# Mutating a minibinder against a DUF541 domain protein

A tyrosine stands out at this site, projecting from a helix beside the exposed edge of a β-sheet. The target is a DUF541 domain-containing protein from Candidatus Hydrogenedentes, and its partner here was a 63-residue minibinder. All structures and binding effects came from computer models, and none were measured.

Target sequence: MKSPLFRFVMVLTLLLLPAAGRAADTPVVINTGVGTALTVPGSVLFTFQKRFEGPDVKSAVESAGAFIAEMQQLLRSGEVQPAVVSSVPPLLTNLDSACVWAQVRAEFLMTTMNTPSTGPVQYGLLCDKMSALAAAQGATLVQPKLLPPDRDLTADAAVAKAVEVAYSQAEAVATAVRSAIYAVGSAEILEVAWEDEPAVEPGEVPQIKCTARVRMTYTLGPVE

Starting binder: DIIEIETRNYRIIIVPVPPPKGRPATIVILRIRKDIEGQPSTARTLVKIIRRIQRRIERRRRR

Co-folded model of the target and the binder:
Amino acid sequence: MKSPLFRFVMVLTLLLLPAAGRAADTPVVINTGVGTALTVPGSVLFTFQKRFEGPDVKSAVESAGAFIAEMQQLLRSGEVQPAVVSSVPPLLTNLDSACVWAQVRAEFLMTTMNTPSTGPVQYGLLCDKMSALAAAQGATLVQPKLLPPDRDLTADAAVAKAVEVAYSQAEAVATAVRSAIYAVGSAEILEVAWEDEPAVEPGEVPQIKCTARVRMTYTLGPVE
Amino acid sequence: DIIEIETRNYRIIIVPVPPPKGRPATIVILRIRKDIEGQPSTARTLVKIIRRIQRRIERRRRR
């Protein structure tokens, strides 16, 4: 089995632009770094969806609006109250049949559910209540989604790790070809992805993983 | 001076990096798709990281 580093160096060498342009005078390393960051959930998001159909579009939209208002009232009147309740405008799916989708979202803080001994039970009770509410209102409850407390902070950490991984890899390539890194040429964030529902073992606090992929280009030059 | 260019699908940030005397200016181009959440914070963090890495590169070349 051939070394991945040797194949990587060979491919990069062949991809160098000819001397007709600036790129031909400056060898480069292009690689992708992958970085991850973990956080405990800050909140859980429940999404309720219901389809409405009426004799005309106006009637369907009015029924959807009534559902949204009733859901918001019921969610805010519960024993555990959501931190945020939101909705989107009713979505028209078919003008000919006057069919409209309604969506209501409720976000609950998980600060009372972070305790390893009682948190899973408290989360289960909340899920049961939301499921019962959905059933009582004839709505579909989407799979609950765990949300990070500071999405930007966790994404930034993942991006930082991805860039450091790419730099370390570029240093190894440069050393292997007896060259030095002279400059960062470019950086592109290819992906910032969240694991929707991380695996939870009994007794473990659930976590959310952010994975970032960054493409880096580094210019090479002679070793001094 | 950072230059930000907004297109339909991308936010592009041009970061000038001063070169050693007698060489053309180096421009780092950051491309961030608009569908990535946290774009403003992520872009600023990436600029900071790139500048830190560039300073590390320059220090190593002088040693």

Residues numbered above 150 belong to the target, and those up to 63 to the binder. Initially, the binder's third strand paired with the sheet edge at Ala187 and Ile189, while its helix lay along the target helix bearing that tyrosine, Tyr167.

## Round 1: Ile29Val and Arg33Glu

Ile29 shared backbone hydrogen bonds with Ala187, and Arg33 grazed Leu190. The binder bearing Ile29Val and Arg33Glu was predicted to stick less well than the starting design, which was kept. Its placement was too uncertain to read contacts from. Glutamate might have been repelled by the acidic sheet edge, but that is conjecture.

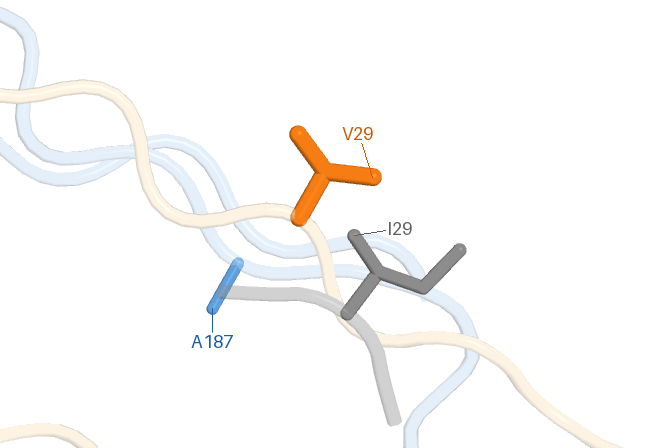
Ile29Val near Ala187, with the old side chain gray, the new one orange and target residues blue. Only one of the repeated predictions is pictured each time, with dashes for its possible hydrogen bonds; the discussion ignores those that don't recur across predictions.

## Round 2: Ser41His

Ser41, on the binder's helix, touched Asp152 and hydrogen-bonded to Asp156. Modelled with the target, the Ser41His variant seemed a stronger binder and became the best design so far. Histidine kept the hydrogen bond and rested against both aspartates, while Ile49 picked up Val159. The ring probably covered more of this acidic patch while still offering a polar partner.

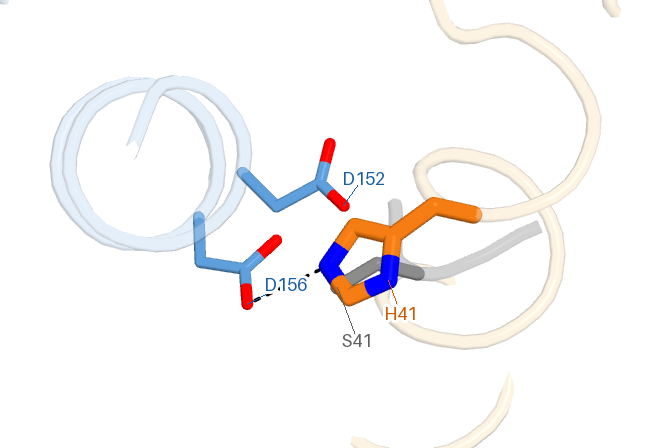
Ser41His beside Asp152 and Asp156.

## Round 3: Val28Ala and Arg60Lys

Val28, on the pairing strand, leaned on Val184, and Arg60, late in the helix, formed a salt bridge with Glu171. With Val28Ala and Arg60Lys, the complex was predicted to form less readily, so both were dropped. Lysine preserved the bridge, but alanine only skimmed Val184 and Gly185, and Ile32 lost Ile189. Looser strand packing may have contributed, though neither mutation was isolated.

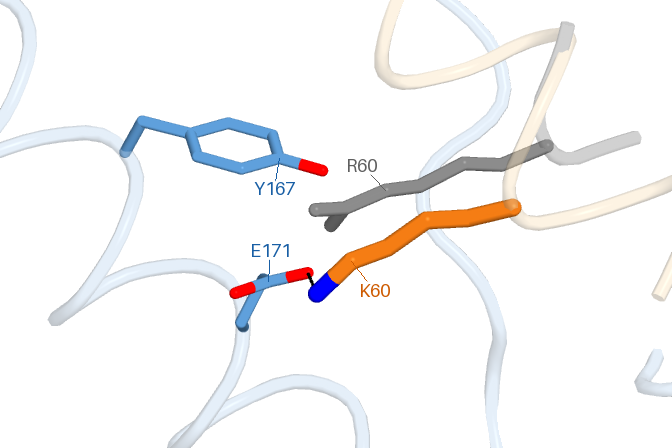
Arg60Lys with Tyr167 and Glu171.

## Round 4: Ile49Phe and Gln54Glu

In the helix, Ile49 sat against Val159, Ala160 and Val163, while Gln54 touched Ala183 and hydrogen-bonded to the Val184 backbone. Carrying Ile49Phe and Gln54Glu, the binder badly underperformed the best design so far in predicted binding and was discarded. No reliable pose emerged. Phenylalanine may have crowded the two helices, and glutamate cannot donate a hydrogen bond as glutamine can.

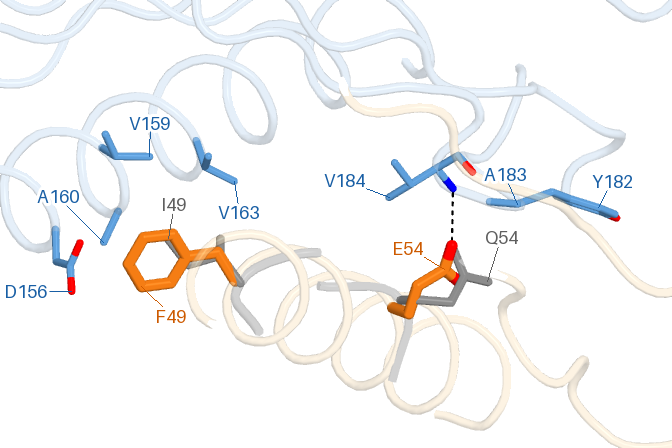
Ile49Phe and Gln54Glu with Val159, Ala160, Val163 and Tyr182 through Val184.

## Round 5: Arg31Met and Arg61Ile

Arg31 paired through its backbone with Ala187 and Ile189 and lay against Glu188. Arg61, near the helix end, rested on Tyr182. The Arg31Met and Arg61Ile variant was expected to associate about as readily as the best design so far, and was not adopted. Both replacements kept those contacts, suggesting that neither depended on a positive charge.

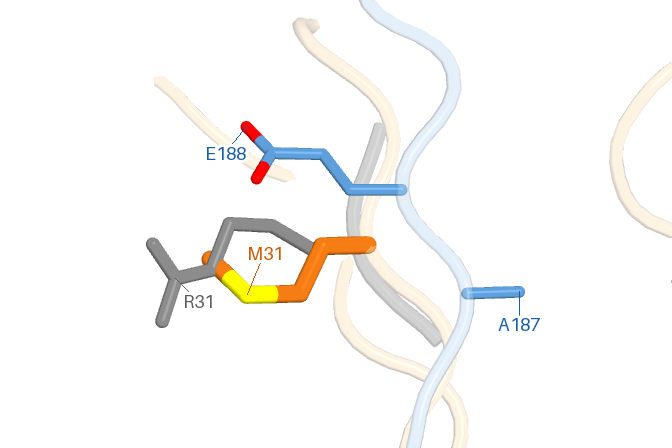
Arg31Met beside Ala187 and Glu188.

## Round 6: Ile49Leu and Glu58Tyr

Ile49 still contacted Val159, Ala160 and Val163, whereas Glu58, further along the helix, had no consistent partner. With Ile49Leu and Glu58Tyr, the best design so far was far outperformed as a predicted binder, and both were carried forward. Leucine touched Val159 and Ala160, and tyrosine found no lasting contact. These contacts do not explain the gain. Leucine suits helices better than β-branched isoleucine does, but either mutation could have been responsible.

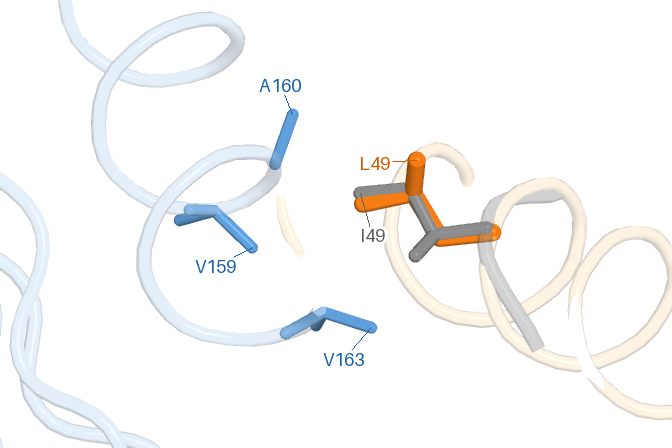
Ile49Leu facing Val159, Ala160 and Val163.

## Round 7: Arg52Asn and Ile53Trp

Arg52 by now had no regular target contact, while its helix neighbor Ile53 nestled among Val163, Tyr167 and Val184. The binder bearing Arg52Asn and Ile53Trp was predicted to stick far worse and was set aside. Asparagine stayed unengaged. Tryptophan lay along Val163, Glu164 and Tyr167 without touching Val184, and Glu37, Arg56 and Arg61 each lost an interaction. The ring may have been too large to fit between the target's helix and sheet, and asparagine is also a poor helix former.

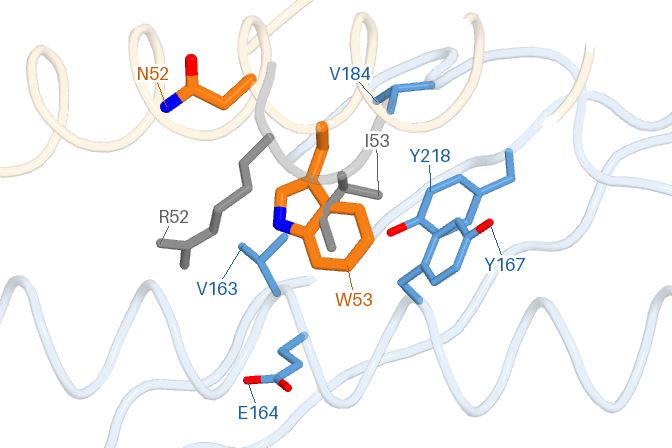
Ile53Trp and Arg52Asn with Val163, Glu164, Tyr167, Val184 and Tyr218.

## Round 8: Arg23Lys

Arg23 sat in a binder loop with no persistent hold on the target. The modelled Arg23Lys variant seemed no different as a binder and was not retained. Lysine made no steady contact either, as might be expected when one positive side chain replaces another outside the interface.

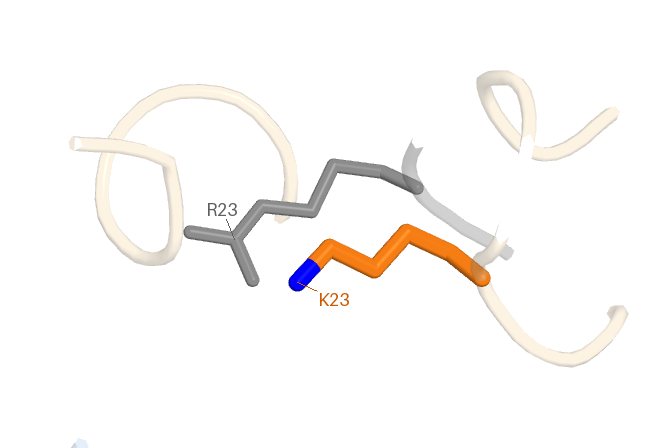
Arg23Lys, with no target residue close enough to draw.

## Round 9: Ile29Ala

Ile29 now made backbone hydrogen bonds with both Gly185 and Ala187. With Ile29Ala, the complex was predicted to form about as readily, and isoleucine stayed. Alanine preserved the pairing, so this position apparently contributed through its main chain.

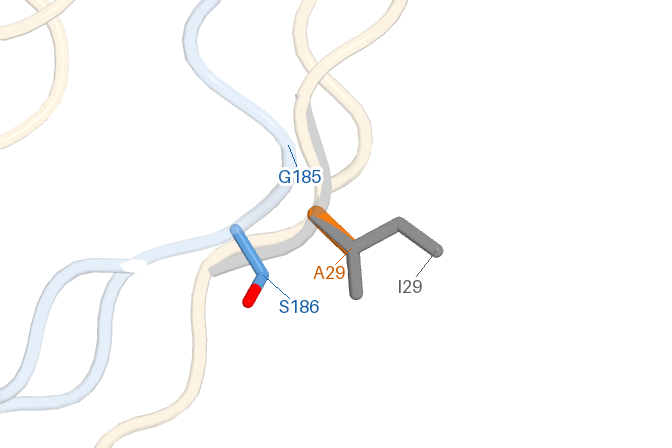
Ile29Ala beside Gly185 and Ser186.

## Round 10: Ile53Gln and Arg61Leu

Ile53 contacted Val163, Tyr167 and Val184. Arg61 touched Ala180, hydrogen-bonded to Tyr182 and formed a salt bridge with Glu224. Carrying Ile53Gln and Arg61Leu, the binder outperformed the best design so far in predicted binding and replaced it.

Glutamine kept Tyr167 and Val184 and reached Tyr218, forming a hydrogen bond there. Leucine retained only Tyr182, and Gln54 gained a hydrogen bond to that residue's backbone. A slender side chain at 53 may have seated the helix better, though the credit cannot be divided.

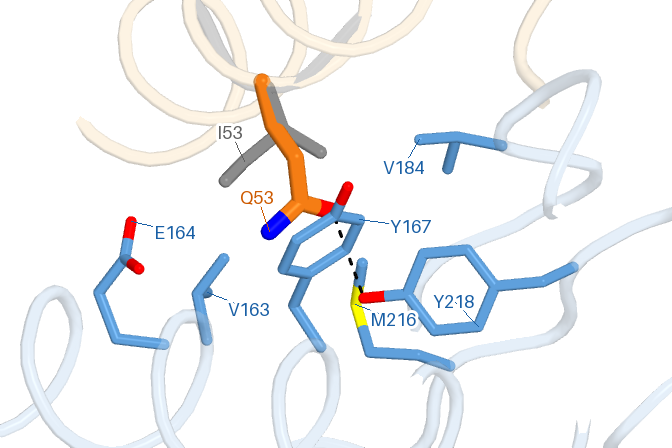
Ile53Gln among Val163, Tyr167, Val184, Met216 and Tyr218.

## Round 11: Ile29Val and Ile57Val

Ile29 paired with Gly185 and Ala187, while Ile57, in the helix, fitted against Tyr167, Ile181, Tyr182 and Ala183. The Ile29Val and Ile57Val variant was expected to associate less readily and went no further. Strand pairing survived, but Val57 fell short of Ala183, and Gln54 lost its bond to Tyr182. Since position 29 had tolerated alanine, underfilling at 57 looked the likelier cause, although Ile29Val had also featured in round 1's predicted decline.

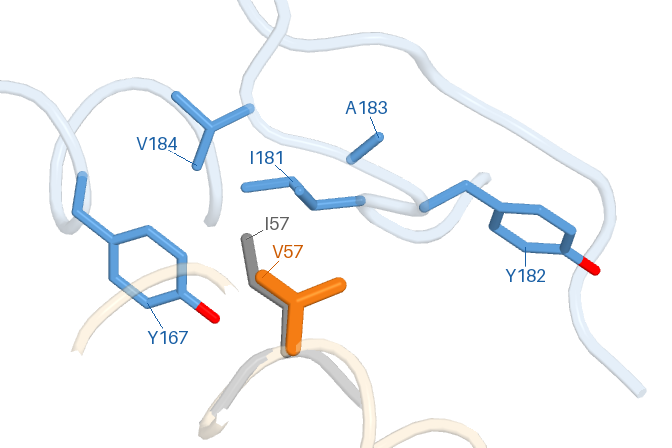
Ile57Val with Tyr167 and Ile181 through Val184.

## Round 12: Thr42Leu and Ile50Val

Thr42, early in the helix, touched Ile189, and Ile50 lay against Val184, Ala187 and Met216. With Thr42Leu and Ile50Val, the best design so far was surpassed as a predicted binder, and both were kept. Leu42 settled on Ala155, while Val50 only brushed Val184 and Ala187. Leucine may have supplied a useful nonpolar contact, or valine may have eased crowding; the contacts alone do not settle it.

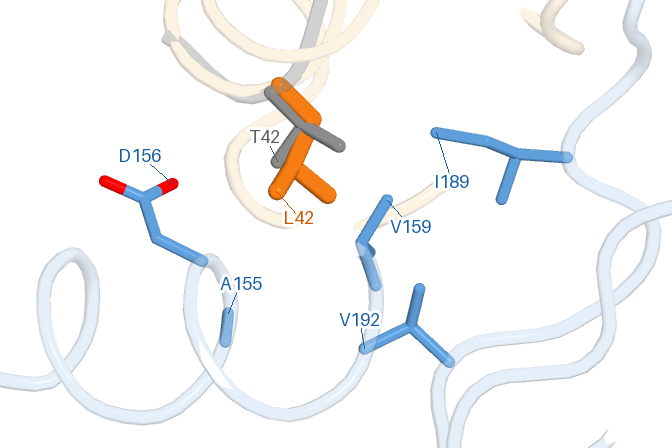
Thr42Leu near Ala155, Asp156, Val159, Ile189 and Val192, with the old binder overlaid on the new pose.

## Round 13: Val28Ala and Arg56Glu

Val28 touched Val184 and Ser186. Arg56, in the helix, formed a salt bridge with Glu164 and lay on Tyr167. The binder bearing Val28Ala and Arg56Glu was predicted to stick about equally well and was not taken forward. Alanine kept Val184, which Val50 now also pressed against, and Glu56 had no stable partner. The lost salt bridge seemingly mattered little, perhaps because water competes for such surface charges.

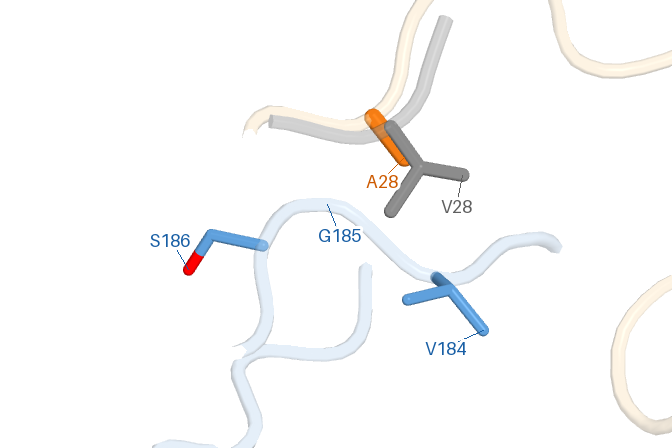
Val28Ala beside Val184, Gly185 and Ser186.

## Round 14: Val15Leu and Val28Ala

Val15, on the second strand, had no sustained target contact, and Val28 again touched Val184 and Ser186. The modelled Val15Leu and Val28Ala variant seemed neither stronger nor weaker, so the design was unchanged. Leu15 remained unengaged, Ala28 kept Val184, Val50 closed on Val184, and Ile57 reached Tyr218. Alanine's repeated tolerance made Arg60Lys more suspect in round 3, though the surrounding sequence had changed since then.

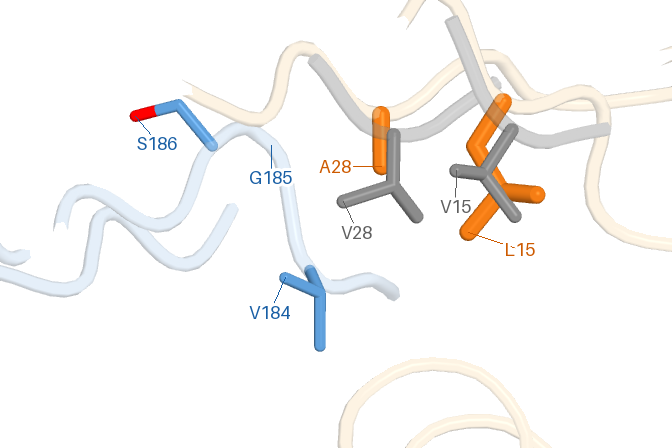
Val28Ala and Val15Leu, with Val184, Gly185 and Ser186.

## Round 15: Glu4Lys and Leu61Phe

Glu4, on the first strand, had no regular partner, and Leu61 rested on Tyr182. With Glu4Lys and Leu61Phe, the complex was predicted to form about as readily, and neither was adopted. Lys4 stayed out of the interface and Phe61 kept Tyr182, while Arg31's salt bridge to Glu188 and Gln54's bond to Tyr182 disappeared. This edge of the site apparently accepted varied shapes.

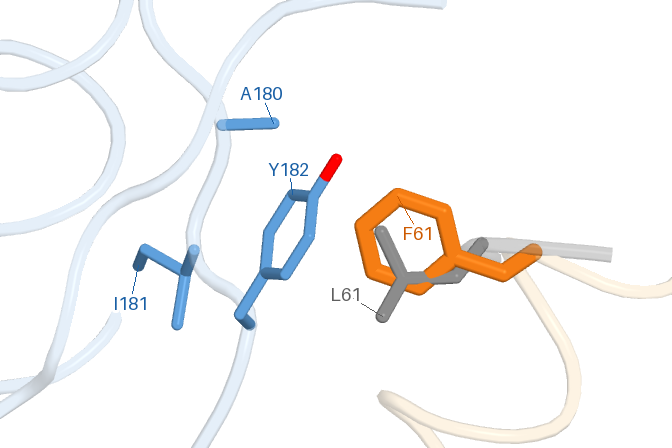
Leu61Phe beside Ala180, Ile181 and Tyr182.

## Round 16: Arg23Lys and Thr26Leu

Loop residue Arg23 now grazed Tyr182, and Thr26, on the pairing strand, skimmed Ala183 and Val184. Carrying Arg23Lys and Thr26Leu, the binder roughly matched the best design so far in predicted binding, without replacing it. Lysine had no steady contact, leucine leaned on Ala183, and Val50 firmed up against Val184. The extra packing was perhaps too small to matter.

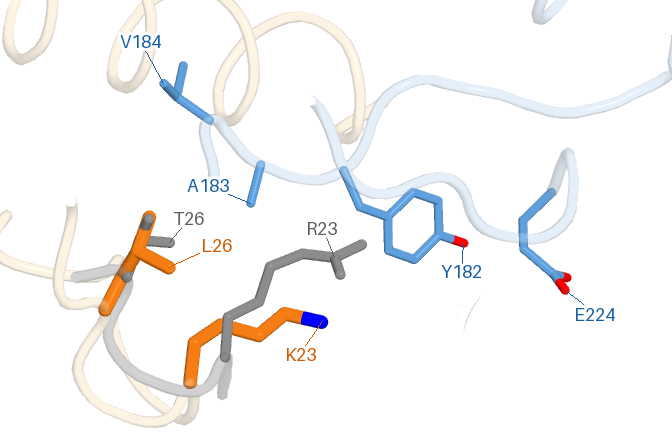
Thr26Leu and Arg23Lys with Tyr182, Ala183, Val184 and Glu224.

## Round 17: Ile36His and Gln53Phe

Ile36, in the loop after the pairing strand, covered Ile189 and Val192. Gln53 touched Tyr167 and Val184 and hydrogen-bonded to Tyr218. The Ile36His and Gln53Phe variant was expected to associate far less readily and was rejected.

Histidine only skimmed Ile189 through Glu191. Like tryptophan earlier, phenylalanine lay along Val163, Glu164 and Tyr167, away from the sheet. Arg31 and Ile32 lost their hold on Ile189, and Glu37 its packing on Arg151. Both a polar ring on a nonpolar patch and excess bulk at 53 could have unsettled the interface.

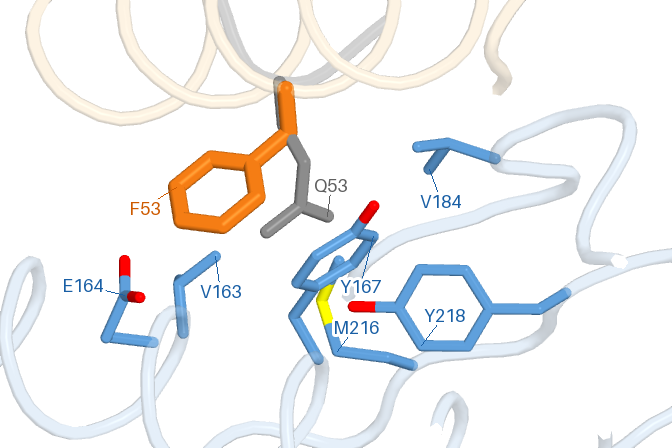
Gln53Phe with Val163, Glu164, Tyr167, Val184 and Tyr218.

## Round 18: Arg23His and Gln53Leu

Arg23 lightly touched Tyr182, and Gln53 spanned Tyr167, Val184 and Tyr218. With Arg23His and Gln53Leu, the best design so far was roughly matched as a predicted binder and remained in place. Histidine found no lasting partner. Leucine touched the same residues as glutamine without the hydrogen bond, suggesting that shape mattered more than polarity at 53.

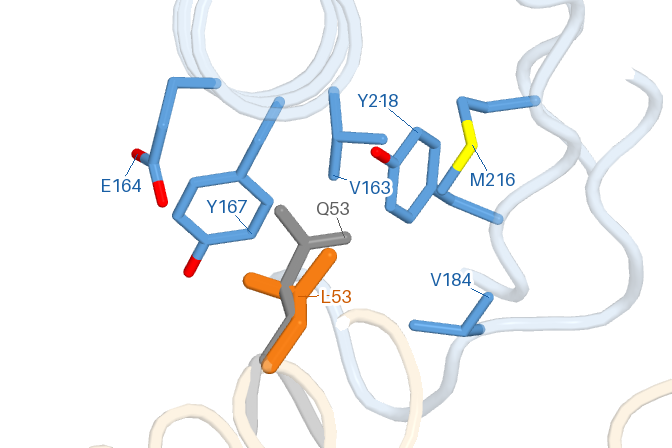
Gln53Leu with Val163, Glu164, Tyr167, Val184 and Tyr218.

## What this target wants from a binder

The best design overall came from round 12 and combined Ser41His, Thr42Leu, Ile49Leu, Ile50Val, Ile53Gln, Glu58Tyr and Arg61Leu. It was predicted to bind far better than the start, with a confidently modelled interface.

Final binder: DIIEIETRNYRIIIVPVPPPKGRPATIVILRIRKDIEGQPHLARTLVKLVRRQQRRIYRRLRR

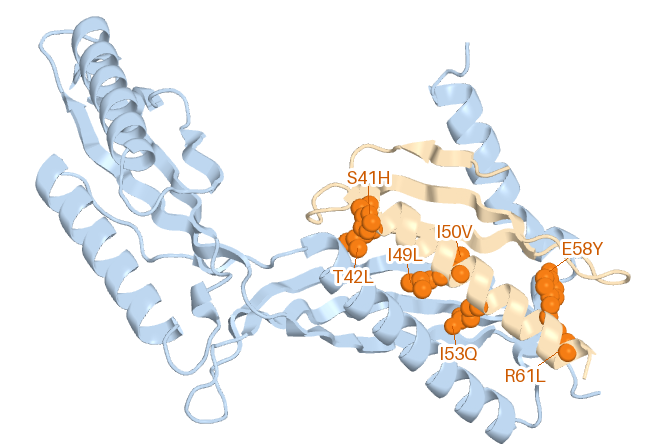
The final complex, with the target pale blue, the binder pale orange and side chains changed from the start as orange spheres.

The predictions favor a strand pairing through binder positions 29 and 31 with the target's Gly185, Ala187 and Ile189, with some freedom in those two side chains. Nonpolar Ile32, Ile36 and Leu46 covered the area around Ile189 and look worth preserving.

Along the binder's helix, they favor polar partners for Asp156, namely His41 and Thr45, and leucines at 42 and 49 against Ala155, Val159 and Ala160. Around Tyr167, they favor glutamine or leucine at 53 and isoleucine at 57, with Gln54 bonding to the sheet's backbone and Arg60 meeting Glu171. Positions 23, 56 and 61 appeared more forgiving.

The predictions argue most strongly against aromatic rings at 49 or 53, histidine at 36, asparagine at 52 and glutamate at 54, and also against shortening Ile57. Each was tried alongside another mutation, so these warnings remain inferences. Of the mutations kept, only Ser41His was shown to improve predicted binding on its own.